User: The target is a bifunctional nuclease family protein from Spirochaetota.

Target sequence: MSANTLVEADIWTVAQTEQGNVVFVRPKASDTVVPIFIGQLETQAILIALGHIELTRPLTHDLLLAVLGKLDASLLQIEINDLVDGTYYARLIVRQGQVDQVIDARPSDALALALRAGARIFIAEAVIEQAGMPVDMIRDVSRQSFGQGIGSVDEPVSSGGSSEPAAGTLEEKRQALETALGHAVESEDYERAAELRDALNRLQGE

Starting minibinder: SMSPEEVMEEFKRRFGKEDPEDAIEFFREEVKKLSPEDAIDLVFEIMIKFGLFLSEEDRDELFEILKEAYQ

Computed backbone of the complex, before any changes:
Amino acid sequence: MSANTLVEADIWTVAQTEQGNVVFVRPKASDTVVPIFIGQLETQAILIALGHIELTRPLTHDLLLAVLGKLDASLLQIEINDLVDGTYYARLIVRQGQVDQVIDARPSDALALALRAGARIFIAEAVIEQAGMPVDMIRDVSRQSFGQGIGSVDEPVSSGGSSEPAAGTLEEKRQALETALGHAVESEDYERAAELRDALNRLQGE
Amino acid sequence: SMSPEEVMEEFKRRFGKEDPEDAIEFFREEVKKLSPEDAIDLVFEIMIKFGLFLSEEDRDELFEILKEAYQ
Repeated sequence: MSANTLVEADIWTVAQTEQGNVVFVRPKASDTVVPIFIGQLETQAILIALGHIELTRPLTHDLLLAVLGKLDASLLQIEINDLVDGTYYARLIVRQGQVDQVIDARPSDALALALRAGARIFIAEAVIEQAGMPVDMIRDVSRQSFGQGIGSVDEPVSSGGSSEPAAGTLEEKRQALETALGHAVESEDYERAAELRDALNRLQGE
Repeated sequence: SMSPEEVMEEFKRRFGKEDPEDAIEFFREEVKKLSPEDAIDLVFEIMIKFGLFLSEEDRDELFEILKEAYQ
């Protein structure tokens, strides 16, 4: 019962990590996100859908929805329903007539289809428990990378590279963030993320 | 005119000075001079690599540039 409980979610954001691209799925009314590694093509498909961009030629996901439409079927919702040995599972709930069909799918494809169709996105509580991480942890990683940039402006880097474009410095910060985020997402569990957040709060001395 | 690579490097430079609005405005003007294919590639690169640093407003502006490039 509880393992199959579904929570409505949306896409929070997409990010690049050292290990690849990640989409963050956020259960509604939650301070938690679920990170899901996705491919380059699927990342672009999701971004196109998030931007509501109309293409002159259909992408695969547009084609699939057109096929459903020609068969008098519609995508009702998608569900990210399981996480087994590091692999996320999703399914499409498709209605044709009065019959609902369940179709296995990769989360990246399910998300791309849901955004295009305006279908609702759900995620299982069991998946959230296994893989959820606090949004504040991700914000803290980003803040560390850029906040330290203020402190490192005064370091002796200027002796040899004061004429270097600021883009090189930004690239170093971006690379550091990619590494830290990838580590947090890949190797950290919920407990480690919470511990890091608590440690940072203690350093603020409130 | 600037190559796609030069546009990206200048964008990064402006964005790194903590003035994202200036970087986006520079980018909007320069992508008009690029092929649609190059503009699309640059927008995706920015959104993917810098997505966590973009405000909702900045992201919306990049989506508009992307829409125009696909037209």

Reply: All structures and outcomes here are computed rather than measured, with effects judged by comparing predicted interfaces.

User: Is this binder improved by Ile48 to Leu, Leu52 to Glu and Phe63 to His?

Reply: It appears not; predicted binding worsens greatly, so the parent sequence stays. No reliable complex emerges. Binder Leu52 originally rests against target Trp12, Ala15 and Ile138, a greasy patch that probably suits a charge poorly.

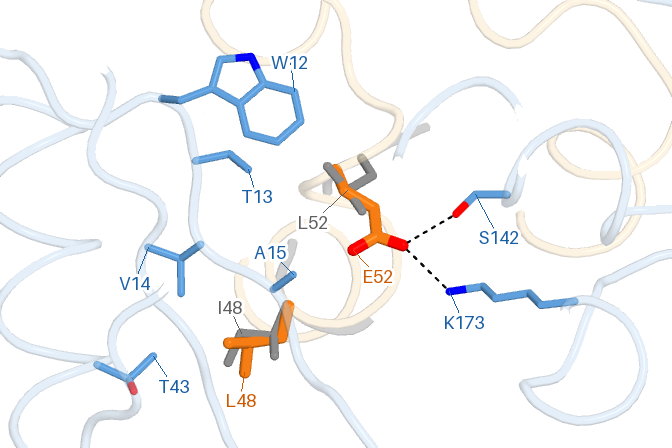
Binder Ile48 to Leu and Leu52 to Glu (old side chains gray, new orange), with target Trp12, Ala15 and Thr43 (blue). Each close-up shows one of several predicted models, with close polar atoms joined by dashes; the description keeps to bonds found in a majority of the models.

User: Do Arg13 to Met, Phe44 to Asn and Ile48 to Ser strengthen binding?

Reply: No, predicted binding gets far weaker, and the binder's placement is uncertain. Binder Phe44 and Ile48 both cover target Leu47 in the parent sequence, which small polar replacements probably cannot do.

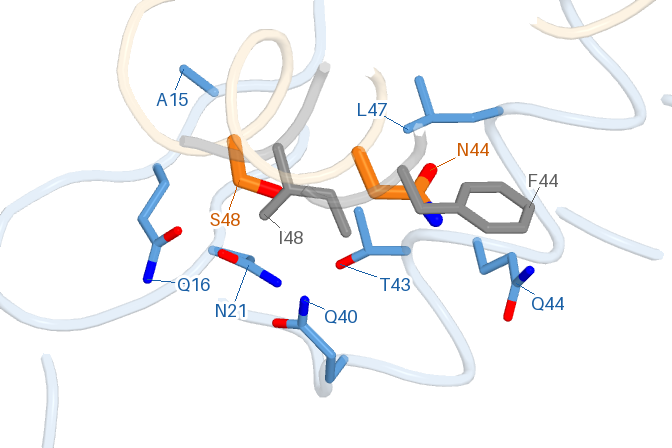
Binder Ile48 to Ser and Phe44 to Asn, with target Gln16, Gln44 and Leu47.

User: How do Glu9 to Ile, Phe44 to Tyr and Ile48 to Ala change affinity?

Reply: They are predicted to lower it sharply, leaving no dependable pose. Alanine may be too short to replace binder Ile48 against target Gln16, Thr43 and Leu47.

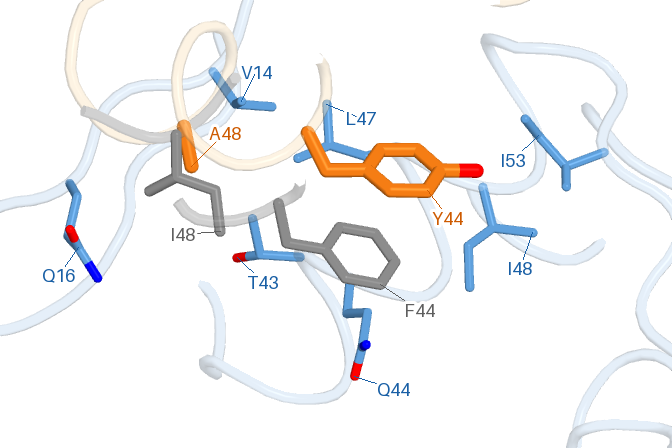
Binder Ile48 to Ala and Phe44 to Tyr, with target Gln16, Thr43 and Leu47.

User: Is the mutant with Lys12 to His, Leu52 to His and Tyr70 to Phe a poorer binder than the parent sequence?

Reply: Yes, much poorer in the prediction. The binder shifts, losing Lys12's salt bridge to target Glu171 and Leu52's contact with target Ile138, although its Phe70 gains target Ile48.

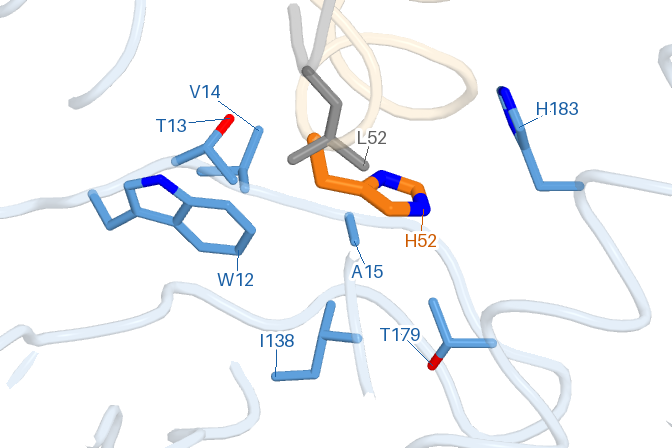
Binder Leu52 to His, with target Trp12, Ala15 and Ile138.

User: Is the binder improved by Lys12 to Met, Leu52 to Trp and Leu66 to Ser?

Reply: It appears not; modelled binding worsens. Binder Trp52 reaches additional target surface around Leu177, but the salt bridge disappears and binder Ser66 only grazes target Ile53. Those losses may outweigh the gain.

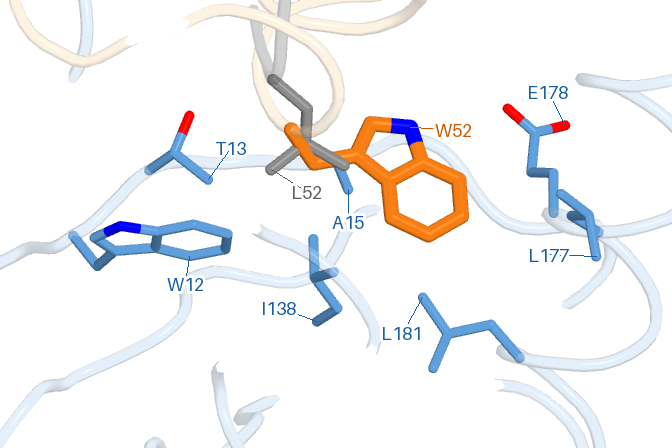
Binder Leu52 to Trp, with target Trp12, Ile138 and Leu177.

User: Do Lys49 to Gln, Leu52 to Tyr and Tyr70 to Val strengthen binding?

Reply: No, computed binding gets much weaker. Binder Tyr52 keeps leucine's partners, but the shorter Gln49 and Val70 largely give up packing against target Gln16, Arg174, Ile53 and Leu55.

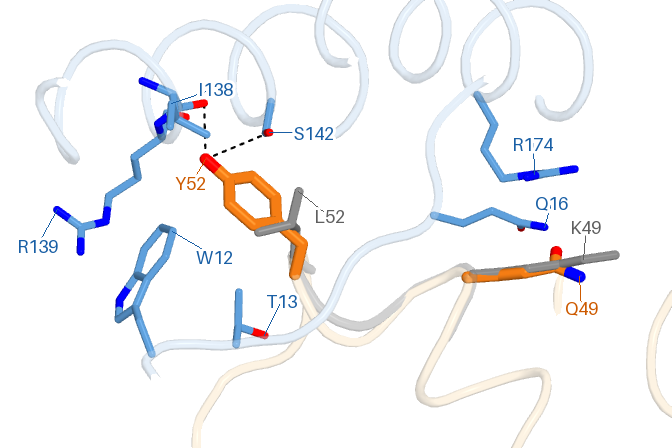
Binder Leu52 to Tyr and Lys49 to Gln, with target Trp12, Gln16 and Arg174.

User: How do Arg13 to Met, Lys49 to Ala and Arg59 to Glu change affinity?

Reply: They lower predicted affinity. Replacing binder Lys49 removes a like charge beside target Arg174, but sacrifices packing there and on target Gln16, suggesting that lysine's long chain is useful.

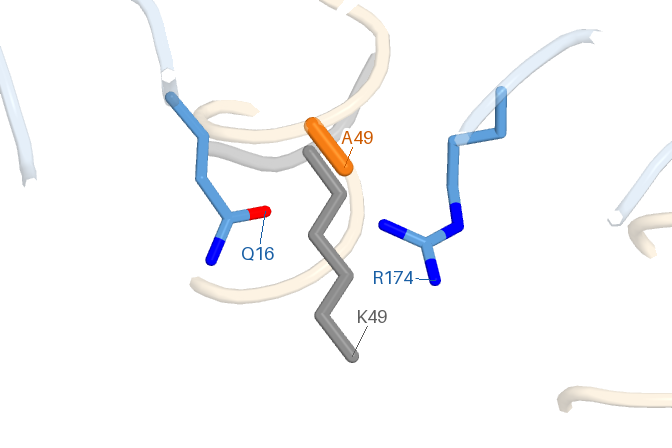
Binder Lys49 to Ala, with target Gln16 and Arg174.

User: Is the mutant with Lys49 to Glu, Leu52 to Tyr and Leu66 to Met a poorer binder?

Reply: Yes, it is predicted to be far poorer. Glutamate could in principle pair with target Arg174, but there is no trustworthy pose, so contacts cannot explain the result.

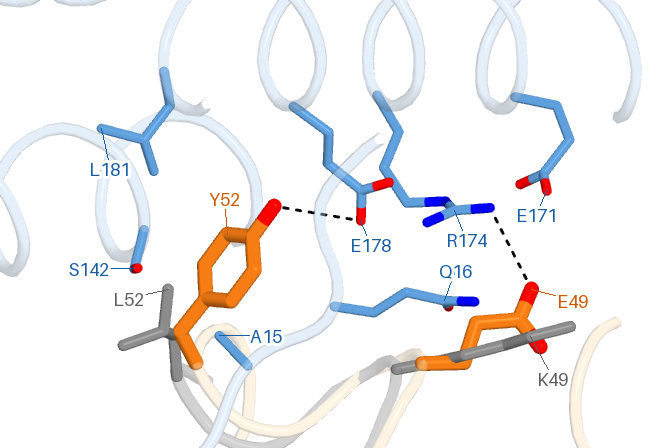
Binder Leu52 to Tyr and Lys49 to Glu, with target Ala15, Gln16 and Arg174.

User: Is the binder improved by Gly16 to Lys, Gly51 to Ala and Lys67 to Arg?

Reply: It appears so; predicted binding improves, and this becomes the parent sequence. In a shifted pose, binder Lys16 meets target Ile150, binder Ala51 meets target Ala15, and binder Arg67 trades packing on target Ile53 for a hydrogen bond to target Gly51's backbone. Together these may outweigh losses that include binder Lys12's salt bridge.

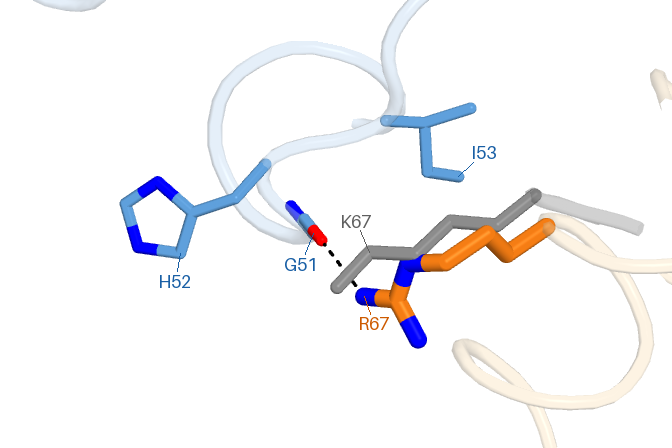
Binder Lys67 to Arg, with target Gly51, His52 and Ile53.

User: Do Leu34 to Lys, Phe63 to Tyr and Arg67 to Lys strengthen binding?

Reply: No, predicted binding gets weaker. Binder Tyr63 gains a hydrogen bond to target Leu47's backbone but leaves target Leu50, while binder Lys67 loses arginine's hydrogen bond. Binder position 34 makes no lasting contact.

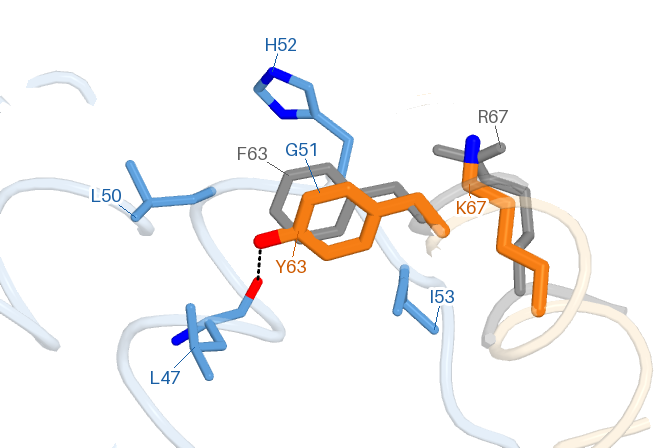
Binder Phe63 to Tyr and Arg67 to Lys, with target Leu47, Leu50 and Gly51.

User: How do Phe15 to Glu, Ala51 to Glu and Phe63 to Tyr change affinity?

Reply: They are expected to lower it greatly. Binder Glu51 hydrogen-bonds to target Thr13, but the binder moves, losing its backbone bond with target Gln16 and packing on target Trp12, Ile138 and Phe146. Charges probably fit this largely nonpolar surface badly.

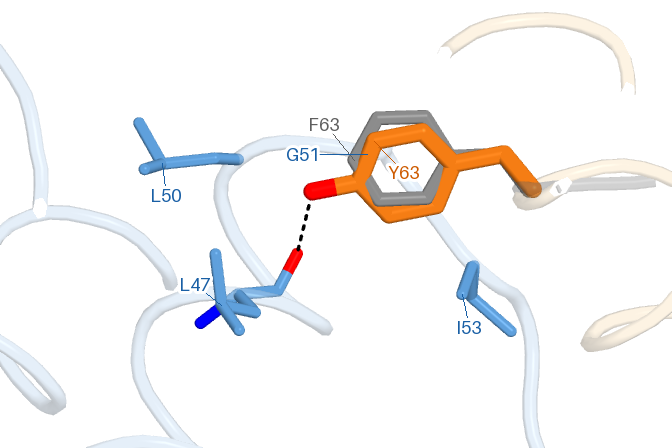
Binder Phe63 to Tyr, old binder overlaid on the new pose, with target Leu47, Leu50 and Gly51.

User: Is the mutant with Lys16 to Phe, Phe44 to Tyr and Phe53 to Ser a poorer binder?

Reply: Yes, poorer by prediction. The pose changes, with binder Phe16 settling around target Tyr190. Binder Tyr44 keeps its partners, but Ser53 loses the ring's contacts with target Ser142, Phe146 and Ile150, a plausible cost.

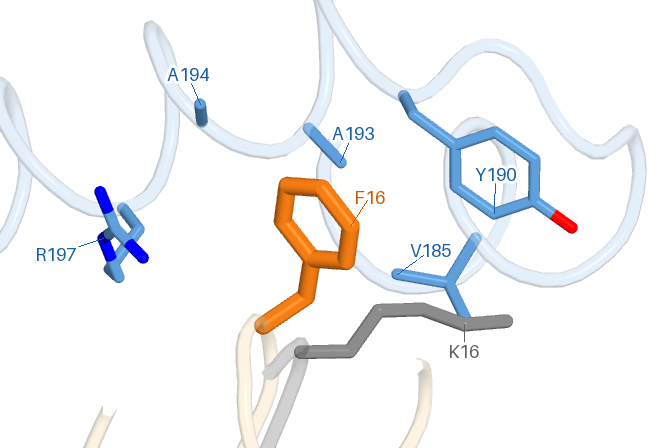
Binder Lys16 to Phe, old binder overlaid on the new pose, with target Val185 and Tyr190.

User: Is the binder improved by Lys16 to Ser, Phe44 to His and Met47 to Leu?

Reply: It appears not; computed binding worsens. The binder shifts, its Ser16 losing target Ile150 and its His44 losing target Ile48. Smaller polar side chains probably cover these isoleucines less well.

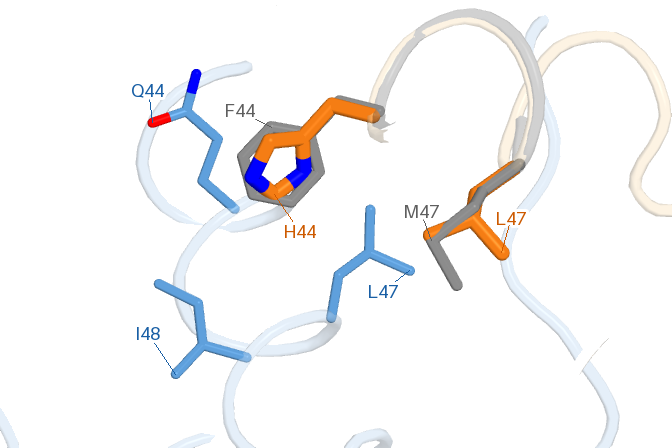
Binder Phe44 to His and Met47 to Leu, old binder overlaid on the new pose, with target Gln44, Leu47 and Ile48.

User: Do Phe27 to Leu, Phe53 to Leu and Arg67 to Lys strengthen binding?

Reply: No, predicted binding stays about the same, and the parent sequence is kept. Binder Leu53 still touches target Phe146. Arginine's hydrogen bond goes, but a shift restores binder Lys12's salt bridge to target Glu171, perhaps compensating.

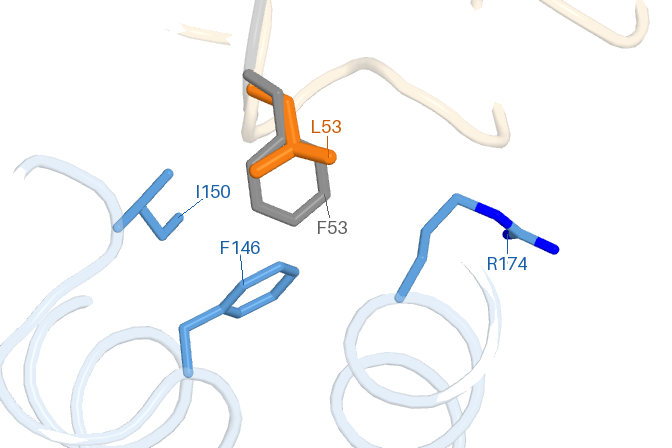
Binder Phe53 to Leu, old binder overlaid on the new pose, with target Phe146, Ile150 and Arg174.

User: How do Phe44 to Leu, Phe63 to Leu and Arg67 to Lys change affinity?

Reply: Modelled affinity drops steeply. Binder Leu44 loses target Ile48, binder Leu63 loses target Leu47 and Leu50, and arginine's hydrogen bond goes. This target helix may need broad rings as well as hydrophobicity.

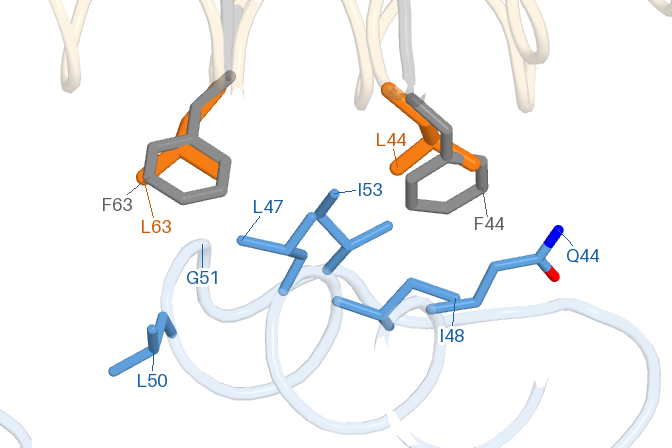
Binder Phe63 to Leu and Phe44 to Leu, with target Leu47, Ile48 and Leu50.

User: Is the mutant with Arg14 to Lys, Ile48 to Val and Phe53 to His a poorer binder?

Reply: No, it is predicted to bind better and becomes the parent sequence. Binder Val48 keeps the backbone bond with target Gln16 and adds packing on target Ala15. Binder His53 stays against target Phe146 while hydrogen-bonding to target Ser142, which phenylalanine's ring cannot do. Either may offset packing lost by binder Leu52 and Phe63; Lys14 has no steady target partner.

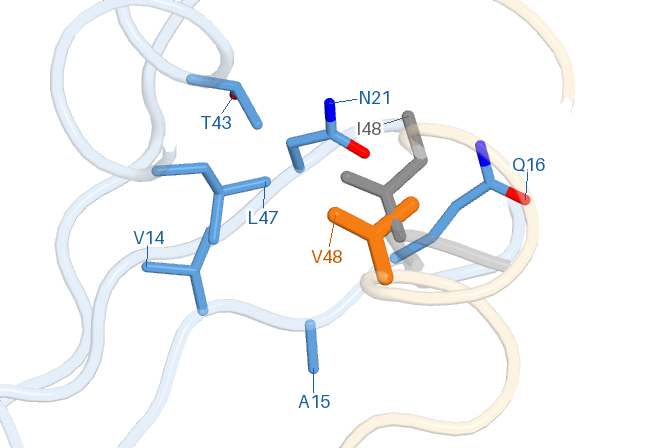
Binder Ile48 to Val, with target Ala15 and Gln16.

User: Is the binder improved by Lys17 to Pro, Ala51 to Glu and Phe63 to Val?

Reply: It appears not; predicted binding worsens drastically, with no convincing pose. Proline may disrupt the binder's first helix, glutamate may crowd target Ala15, and valine may fall short of target Leu50.

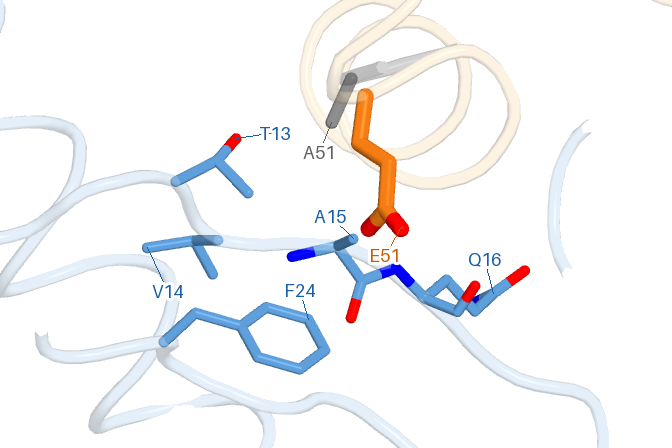
Binder Ala51 to Glu, mutant overlaid on the earlier pose, with target Thr13 and Ala15.

User: Do Lys17 to Glu, Asp41 to Asn and Arg59 to Lys strengthen binding?

Reply: No, expected binding is about the same, so the parent sequence stays. None of these positions engages the target firmly before or after; binder Lys59 merely brushes target Thr13.

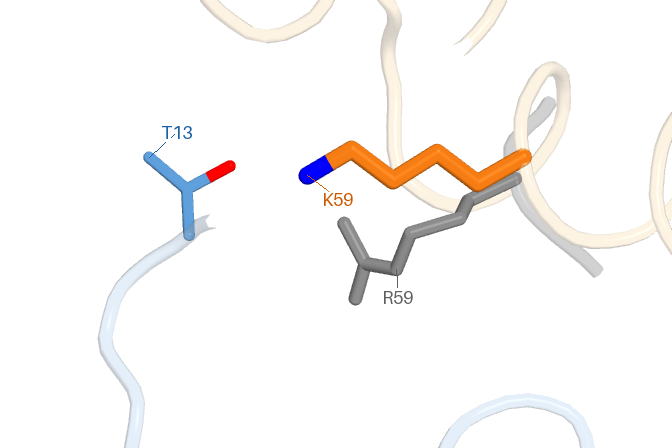
Binder Arg59 to Lys, with target Thr13.

User: Which design is best overall, and what does this target want?

Reply: The best predicted binder carries Arg14 to Lys, Gly16 to Lys, Ile48 to Val, Gly51 to Ala, Phe53 to His and Lys67 to Arg.

Final sequence: SMSPEEVMEEFKRKFKKEDPEDAIEFFREEVKKLSPEDAIDLVFEIMVKFALHLSEEDRDELFEILREAYQ

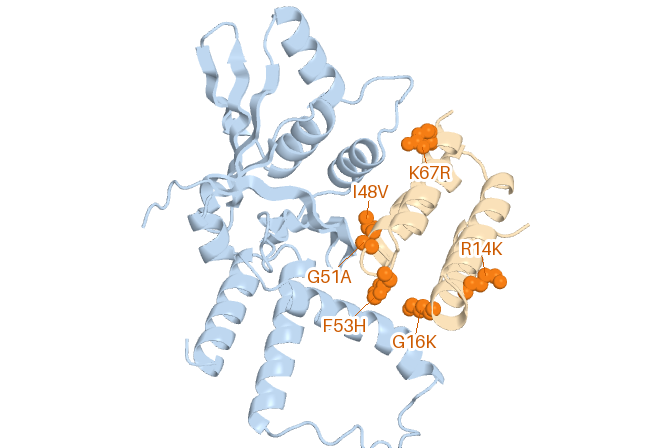
The final complex, target pale blue and binder pale orange, with side chains changed from the start as orange spheres.

The predictions favor phenylalanines at binder positions 44 and 63, against the target helix spanning Gln44 to Gly51. Nearby, binder Leu66 and Tyr70 cover target Ile53 and Leu55, and binder Arg67 donates a hydrogen bond to the target backbone.

Along the target strand from Trp12 to Gln16, they favor a binder with beta-branched valine or isoleucine at 48, long lysine at 49, small alanine at 51 and leucine at 52. Around target Phe146, they favor binder Phe15, Lys16, Phe50 and a ring at 53 that can hydrogen-bond to target Ser142.

They disfavor glutamate at binder position 51, polar or aromatic replacements at 52, and smaller side chains or tyrosine at 44 and 63. Because every mutant combines edits, these individual preferences remain inferences.